# Tuning a minibinder against a V-type ATPase F subunit

The target is the vacuolar H+-transporting two-sector ATPase F subunit from Methanospirillum: MKVALLASRRMVMGFLLGGVHRGYVCEDAEASRAHLDACLKDSDIGIILVTRTVASMIPDRIHDVKSSSDLIPVISVIPDVPEPGPFCTG

The starting minibinder has 92 residues: DEDLEELTEEEKVELLQEALEGMEEMMEEVMEELEERAERQGKEAEAEQLKKLLKAEARQFINNVKKRMSKFSPKGKKKIRKKMNKLLKFLN

Structure prediction before any mutation:
């Protein structure tokens, strides 16, 4: 069972250097939704990491998946790394 | 799809430092979520399996980073080890 990452190109590259090969670059809502749906169909993926930026583009889809009674795959929202700053505290 | 072979050591060190921080965030967020869901949904066995997966992925990530950093300068190795030690705290 593997980890998938939906994030920026930079973050996906960093994870790839560490051997996380299921990185998906999400630059807009359409790509983000398509990648998430593909990860959900992949029986090898048990943990799906979504950055806050990506989650903000597809909040309805994230909510729908998290509302499922199934624990696996687990979707978890993590901070972007590097984070550009706490602009949402504004 | 990117050409990792074209990255300089400094670029690789920066990307790995950021990725190690991302792995630390993964450990924090996923562990907390799994503990909460296990208690609320009575799925302790499934949550325990995922915690083991999470730790195994972090250990594998650390091993892969060690292999890559073996070729780095002493300065580059020091930067990576500093971030790696923070992640190791979640595995002990």
């Amino acid at each position: 069972m593997k980890v998938a990452l939906l994030a920026s190109r930079r973050m996906v590259m960093g994870f790839l250097l560490g051997g996380v090969h299921r990185g998906y670059v999400c630059e807009d809502a359409e790509a983000s939704r398509a990648h998430l749906d593909a990860c959900l169909k992949d029986s090898d993926i048990g943990i799906i990491l979504v950055t806050r930026t990506v989650a903000s583009m597809i909040p309805d889809r994230i909510h729908d998946v998290k509302s499922s009674s199934d624990l696996i795959p687990v979707i978890s929202v993590i901070p972007d790394v590097p984070e550009p700053g706490p602009f949402c505290t504004g | 799809d990117e050409d990792l072979e074209e990255l300089t050591e400094e670029e690789k060190v920066e990307l790995l430092q950021e990725a190690l921080e991302g792995m630390e965030e993964m450990m924090e967020e996923v562990m907390e979520e799994l503990e909460e869901r296990a208690e609320r949904q009575g799925k302790e066995a499934e949550a325990e399996q995922l915690k083991k997966l999470l730790k195994a992925e972090a250990r594998q990530f650390i091993n892969n980073v060690k292999k890559r950093m073996s070729k780095f300068s002493p300065k580059g190795k020091k930067k990576i080890r500093k971030k790696m030690n923070k992640l190791l705290k979640f595995l002990n």

The site spans a target helix (Arg9 to Gly18), hydrophobic strand residues including Val3, Ile47 and Ile78, and the region from Lys66 to Ile72. The binder's first two helices lie across it. All structures and changes in binding here are computed, not measured.

Substitutions are always in the binder, and three-letter names mean target residues unless marked otherwise. Each trial modifies the working design, the best so far, and carries forward only where stated.

## Trial 1: L15M + A47S

In helix 1, binder Leu15 rests against Arg10, Met13, Gly14 and Leu17; in helix 2, binder Ala47 grazes Leu71. The modelled interaction gets weaker. Methionine keeps only Arg10 and Leu17, while serine still grazes Leu71. Branched leucine probably fits the target helix better.

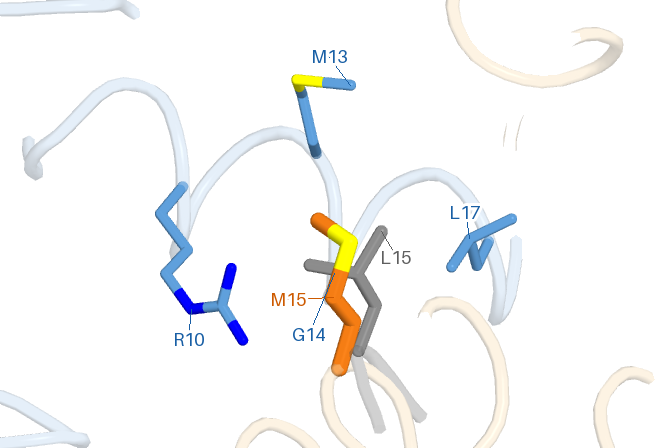
L15M beside Arg10, Met13, Gly14 and Leu17, with the old side chain gray, the new orange and the target blue. Dashes in these pictures mark polar contacts in a single prediction; the description keeps to bonds found in a majority of the models.

## Trial 2: L7H + G22D

Binder Leu7, in the opening loop, touches Met13, and binder Gly22 skims Met11, Phe15, Ile78 and Val81. The pair scores below the working design. Histidine retains Met13, while aspartate presses against Met11 and Phe15, plausibly a costly place for a charge.

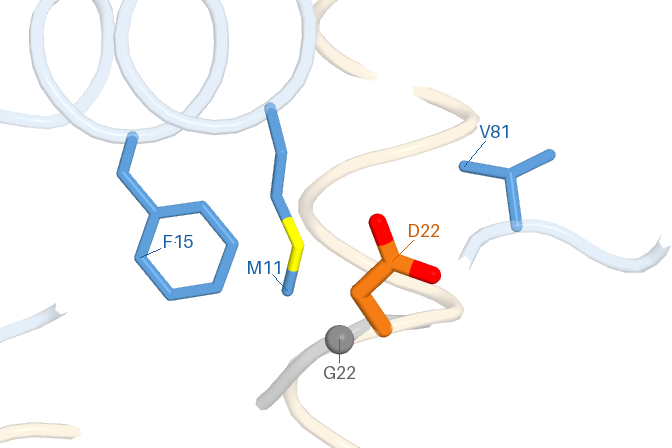
G22D near target Met11, Phe15 and Val81.

## Trial 3: A19P + L50R

Binder Ala19 sits against Gly14 and Phe15, and binder Leu50 against Leu71, Ile72 and Val74. Predicted affinity decreases. Proline keeps alanine's contacts but may strain helix 1. Arginine leaves the hydrophobic patch for Met1 and a hydrogen bond to the Gly46 backbone, possibly a poor trade.

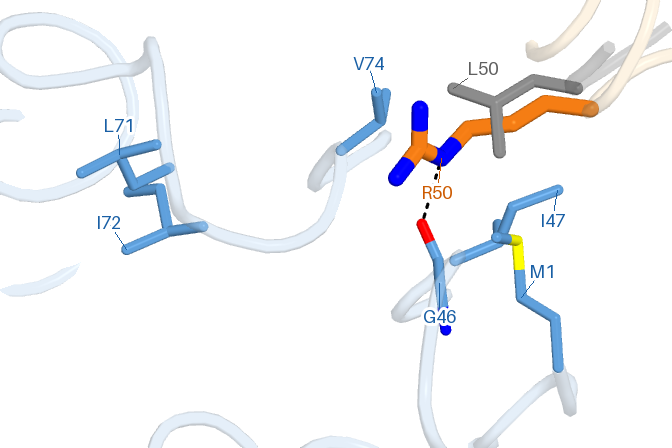
L50R among target Met1, Gly46, Leu71, Ile72 and Val74.

## Trial 4: L15K + R37H

Binder Leu15 covers the target helix, while binder Arg37 touches Leu71 and hydrogen-bonds to the Asp70 backbone. The result is a large predicted loss. Lysine keeps Leu17 but brings positive charge near Arg10, and histidine loses the hydrogen bond. Both probably contribute.

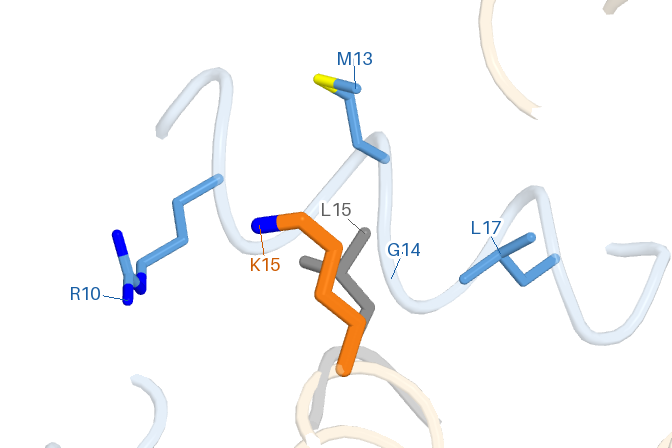
L15K beside target Arg10, Met13, Gly14 and Leu17.

## Trial 5: L16N + E46M

Binder Leu16 leans on Leu17, and binder Glu46 only brushes Leu71. The modelled interaction gets much weaker. Methionine gains contact with Leu71 and Ile72, but asparagine hardly reaches Leu17. Losing the hydrophobic leucine pairing may outweigh the added packing.

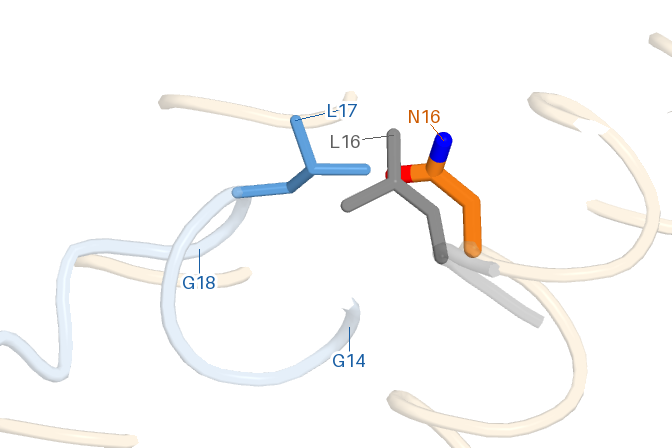
L16N near target Gly14, Leu17 and Gly18.

## Trial 6: E18I + E57Q

Binder Glu18 forms a salt bridge with Arg10 and touches Val81 and Pro82; binder Glu57 meets Val3. Predicted affinity increases, and both substitutions join the working design.

Isoleucine exchanges Arg10 for Met11 while keeping Val81 and Pro82, and glutamine adds Val20. These nonpolar surroundings may prefer uncharged side chains, even at the price of a salt bridge, though neither substitution is tested alone.

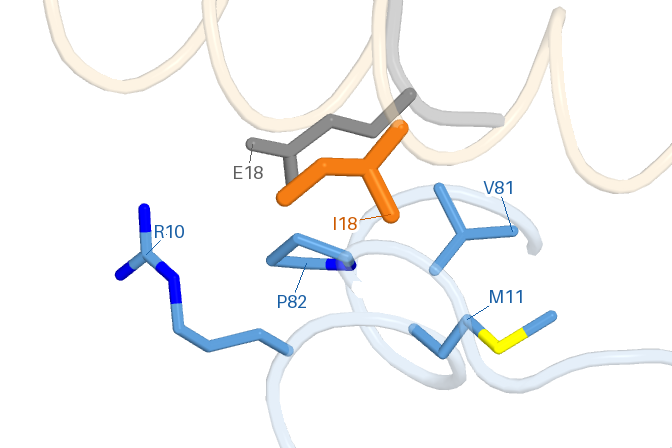
E18I among target Arg10, Met11, Val81 and Pro82.

## Trial 7: E33K + R37K

Late in helix 1, binder Glu33 pairs with Lys66, and binder Arg37 contacts Asp70 and Leu71. This variant scores far below the working design. The lysine at 37 hydrogen-bonds to the Ser68 and Asp70 backbones, but the one at 33 finds no lasting partner. The broken salt bridge is a likely cause.

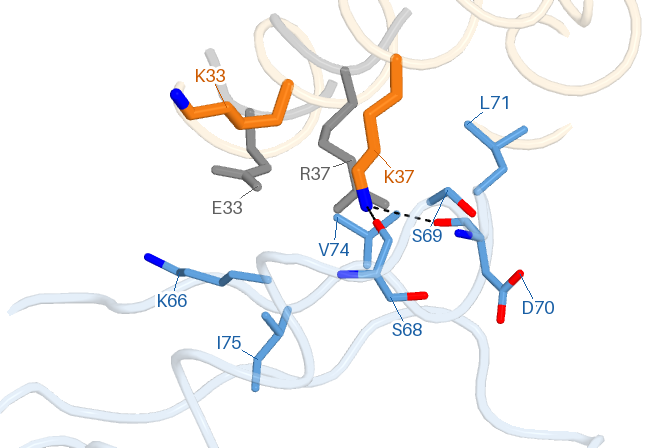
E33K + R37K near target Lys66, Ser68, Asp70 and Leu71.

## Trial 8: L4H + I18F

Binder Leu4 lies against target Leu16 and Leu17, and binder Ile18 against Met11, Val81 and Pro82. The pair is predicted to be very harmful. Histidine only skims Met13 and Leu16, while phenylalanine adds Arg10, Glu83 and Pro84. Lost packing at position 4, an oversized ring at 18, or both could be responsible.

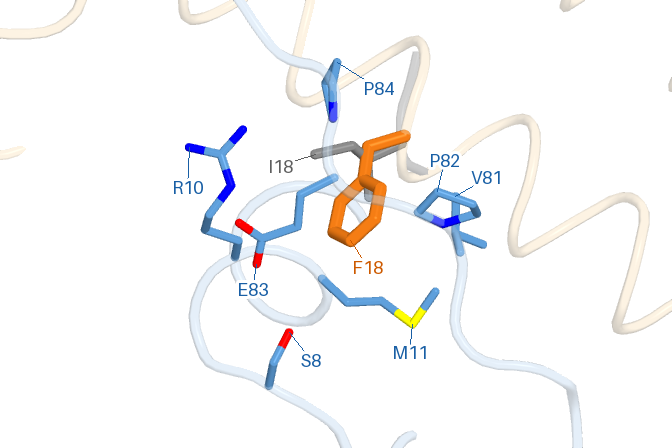
I18F beside target Arg10, Met11 and Val81 through Pro84.

## Trial 9: E29V + F61L

Binder Glu29 touches Ile78, and binder Phe61, in helix 2, spans Phe15, Gly18 and Val20. A predicted loss follows. Valine retains Ile78, but leucine reaches only Gly18, suggesting that the aromatic ring fills space a smaller side chain cannot.

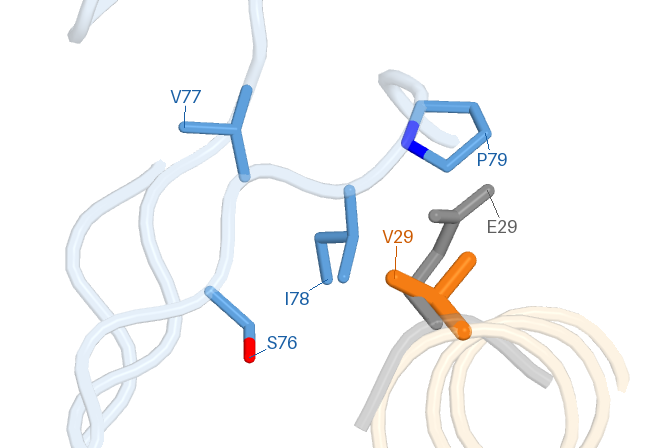
E29V beside target Ser76 through Pro79.

## Trial 10: D1S + E33K

Binder Asp1 has no stable partner in the working design, whereas binder Glu33 bridges to Lys66. Predicted affinity decreases sharply. Serine grazes target Leu16, and lysine again sits unpaired, adding to the suspicion that reversing this charge is costly.

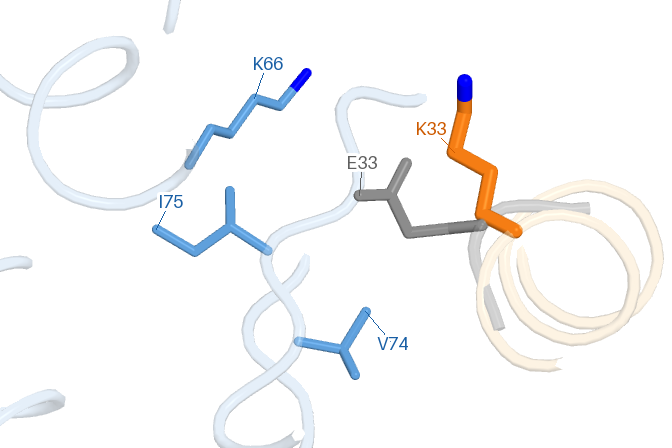
E33K near target Lys66, Val74 and Ile75.

## Trial 11: E29R + N64I

Binder Glu29 contacts Ile78, and binder Asn64 hydrogen-bonds to the Gly18 backbone. The pair is predicted to be harmless but no real improvement, so it is not kept. Arginine lies along Ile78 and Pro79 near positively charged Arg52, and isoleucine touches Gly18 without the hydrogen bond. These positions may be tolerant, or the effects may cancel.

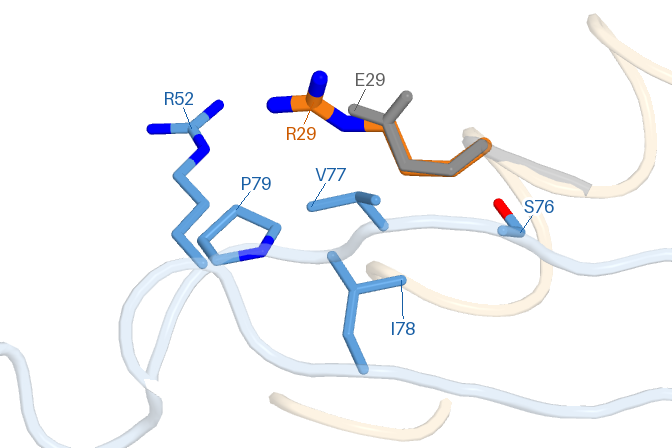
E29R near target Arg52, Ile78 and Pro79.

## Trial 12: M23I + E33Q

Binder Met23 rests on Phe15, and binder Glu33 pairs with Lys66. The predicted loss is large. Isoleucine keeps Phe15, while glutamine touches Val74 and hydrogen-bonds to the Ile75 backbone. A neutral amide seems not to replace the salt bridge, although isoleucine could also fit the helix poorly.

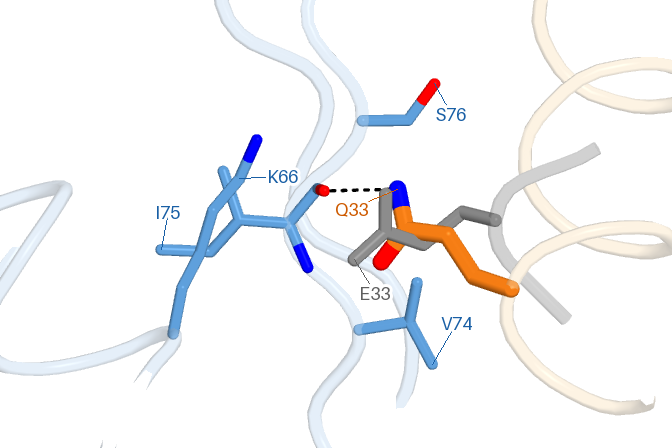
E33Q beside target Lys66, Val74 and Ile75.

## Trial 13: E25R + E46F

Binder Glu25 lies along Ile78 and Pro79, and binder Glu46 now meets Leu71 and Ile72. The variant scores below the working design. Both new side chains keep those partners, so their own contacts do not explain the result.

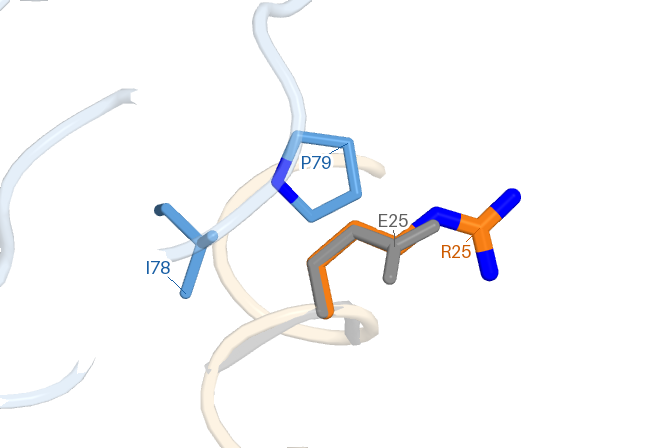
E25R against target Ile78 and Pro79.

## Trial 14: D1S + K79I

Neither binder Asp1 nor binder Lys79, in helix 3, holds a lasting target contact. The modelled interaction gets stronger, and both substitutions are kept.

Serine stays free, but isoleucine meets Phe87 in the target's C-terminal loop, and binder Glu14, Gln17 and Ile18 gain contact with Pro84. A hydrophobic surface for Phe87 may help this loop settle against the binder, though a contribution from D1S cannot be excluded.

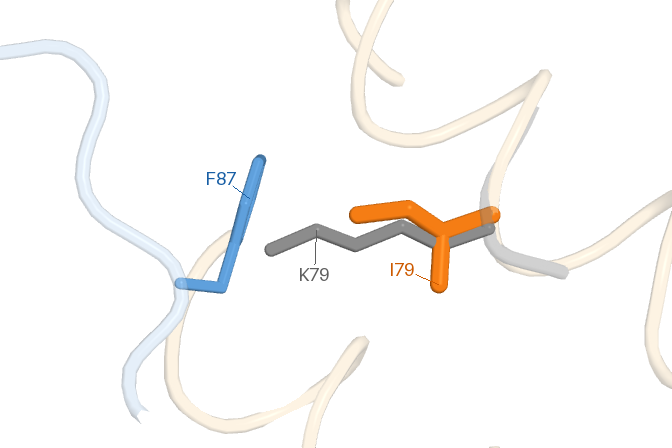
K79I beside target Phe87.

## Trial 15: A19V + M23E

Binder Ala19 sits close to Gly14 and Phe15, and binder Met23 also touches Phe15. Together the substitutions are predicted to be harmful. Valine keeps alanine's partners but may crowd them. Glutamate loses Phe15, probably because a carboxylate suits this nonpolar surface poorly.

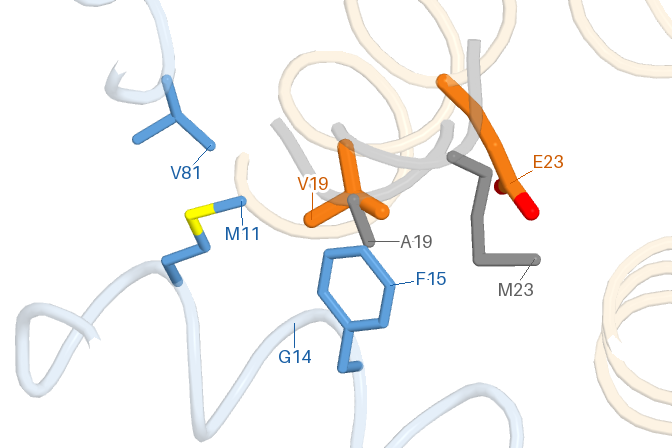
A19V + M23E near target Met11, Gly14, Phe15 and Val81.

## Trial 16: E10Y + E33R

Binder Glu10 now touches Phe87, and binder Glu33 contacts Val74 as well as Lys66. Predicted affinity decreases. Tyrosine retains Phe87, while arginine makes no persistent contact. The missing salt bridge is again the likeliest reason.

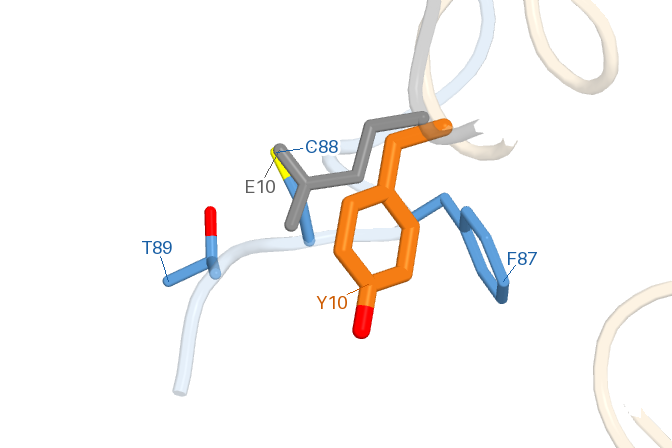
E10Y beside target Phe87, Cys88 and Thr89.

## Trial 17: L7I + L16V

Binder Leu7 rests on Met13, and binder Leu16 on Leu17. The modelled interaction gets weaker. Both replacements only brush those partners, suggesting that reach and shape matter here as well as hydrophobicity.

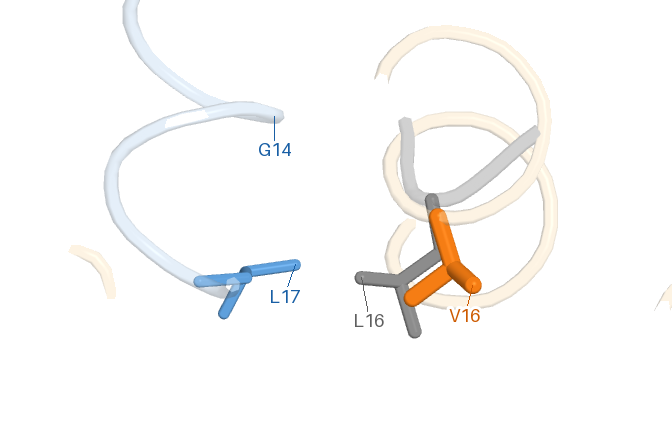
L16V near target Gly14 and Leu17.

## The final design: D1S + E18I + E57Q + K79I

The best design comes from trial 14 and scores far above the start, with a confidently predicted interface: SEDLEELTEEEKVELLQIALEGMEEMMEEVMEELEERAERQGKEAEAEQLKKLLKAQARQFINNVKKRMSKFSPKGKKIIRKKMNKLLKFLN

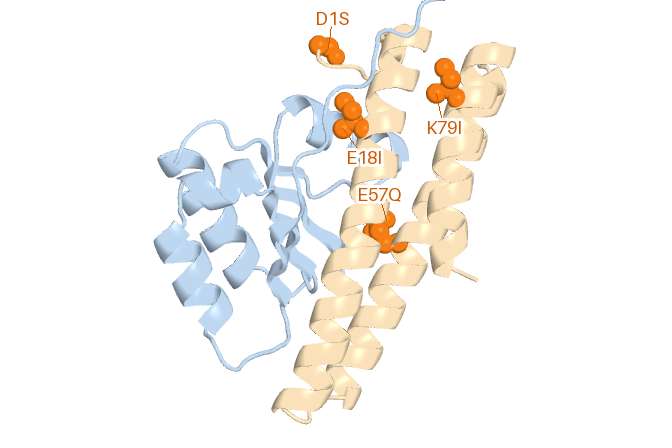
The final complex, with the target pale blue, the binder pale orange and the substituted side chains as orange spheres.

## What this target wants

The predictions favor broad hydrophobic coverage of the target helix: binder leucines at 4, 7, 15 and 16 around Met13 and Leu17, small residues at 19 and 22, and methionine at 23 and phenylalanine at 61 against Phe15. Elsewhere they favor leucine at 50 by Ile72 and Val74, isoleucine at 18 by Met11 and Val81, neutral glutamine at 57, and isoleucine at 79 for Phe87.

The best-supported polar feature is binder Glu33 opposite Lys66, since every variant replacing it brings a predicted loss. Binder Arg37 also appears worth keeping. Because all substitutions come in pairs, these assignments remain inferences.

The predictions argue against charges at binder positions 15, 22, 23 and 50, against shortening side chains at 16 and 61, and against giving up the negative charge at 33.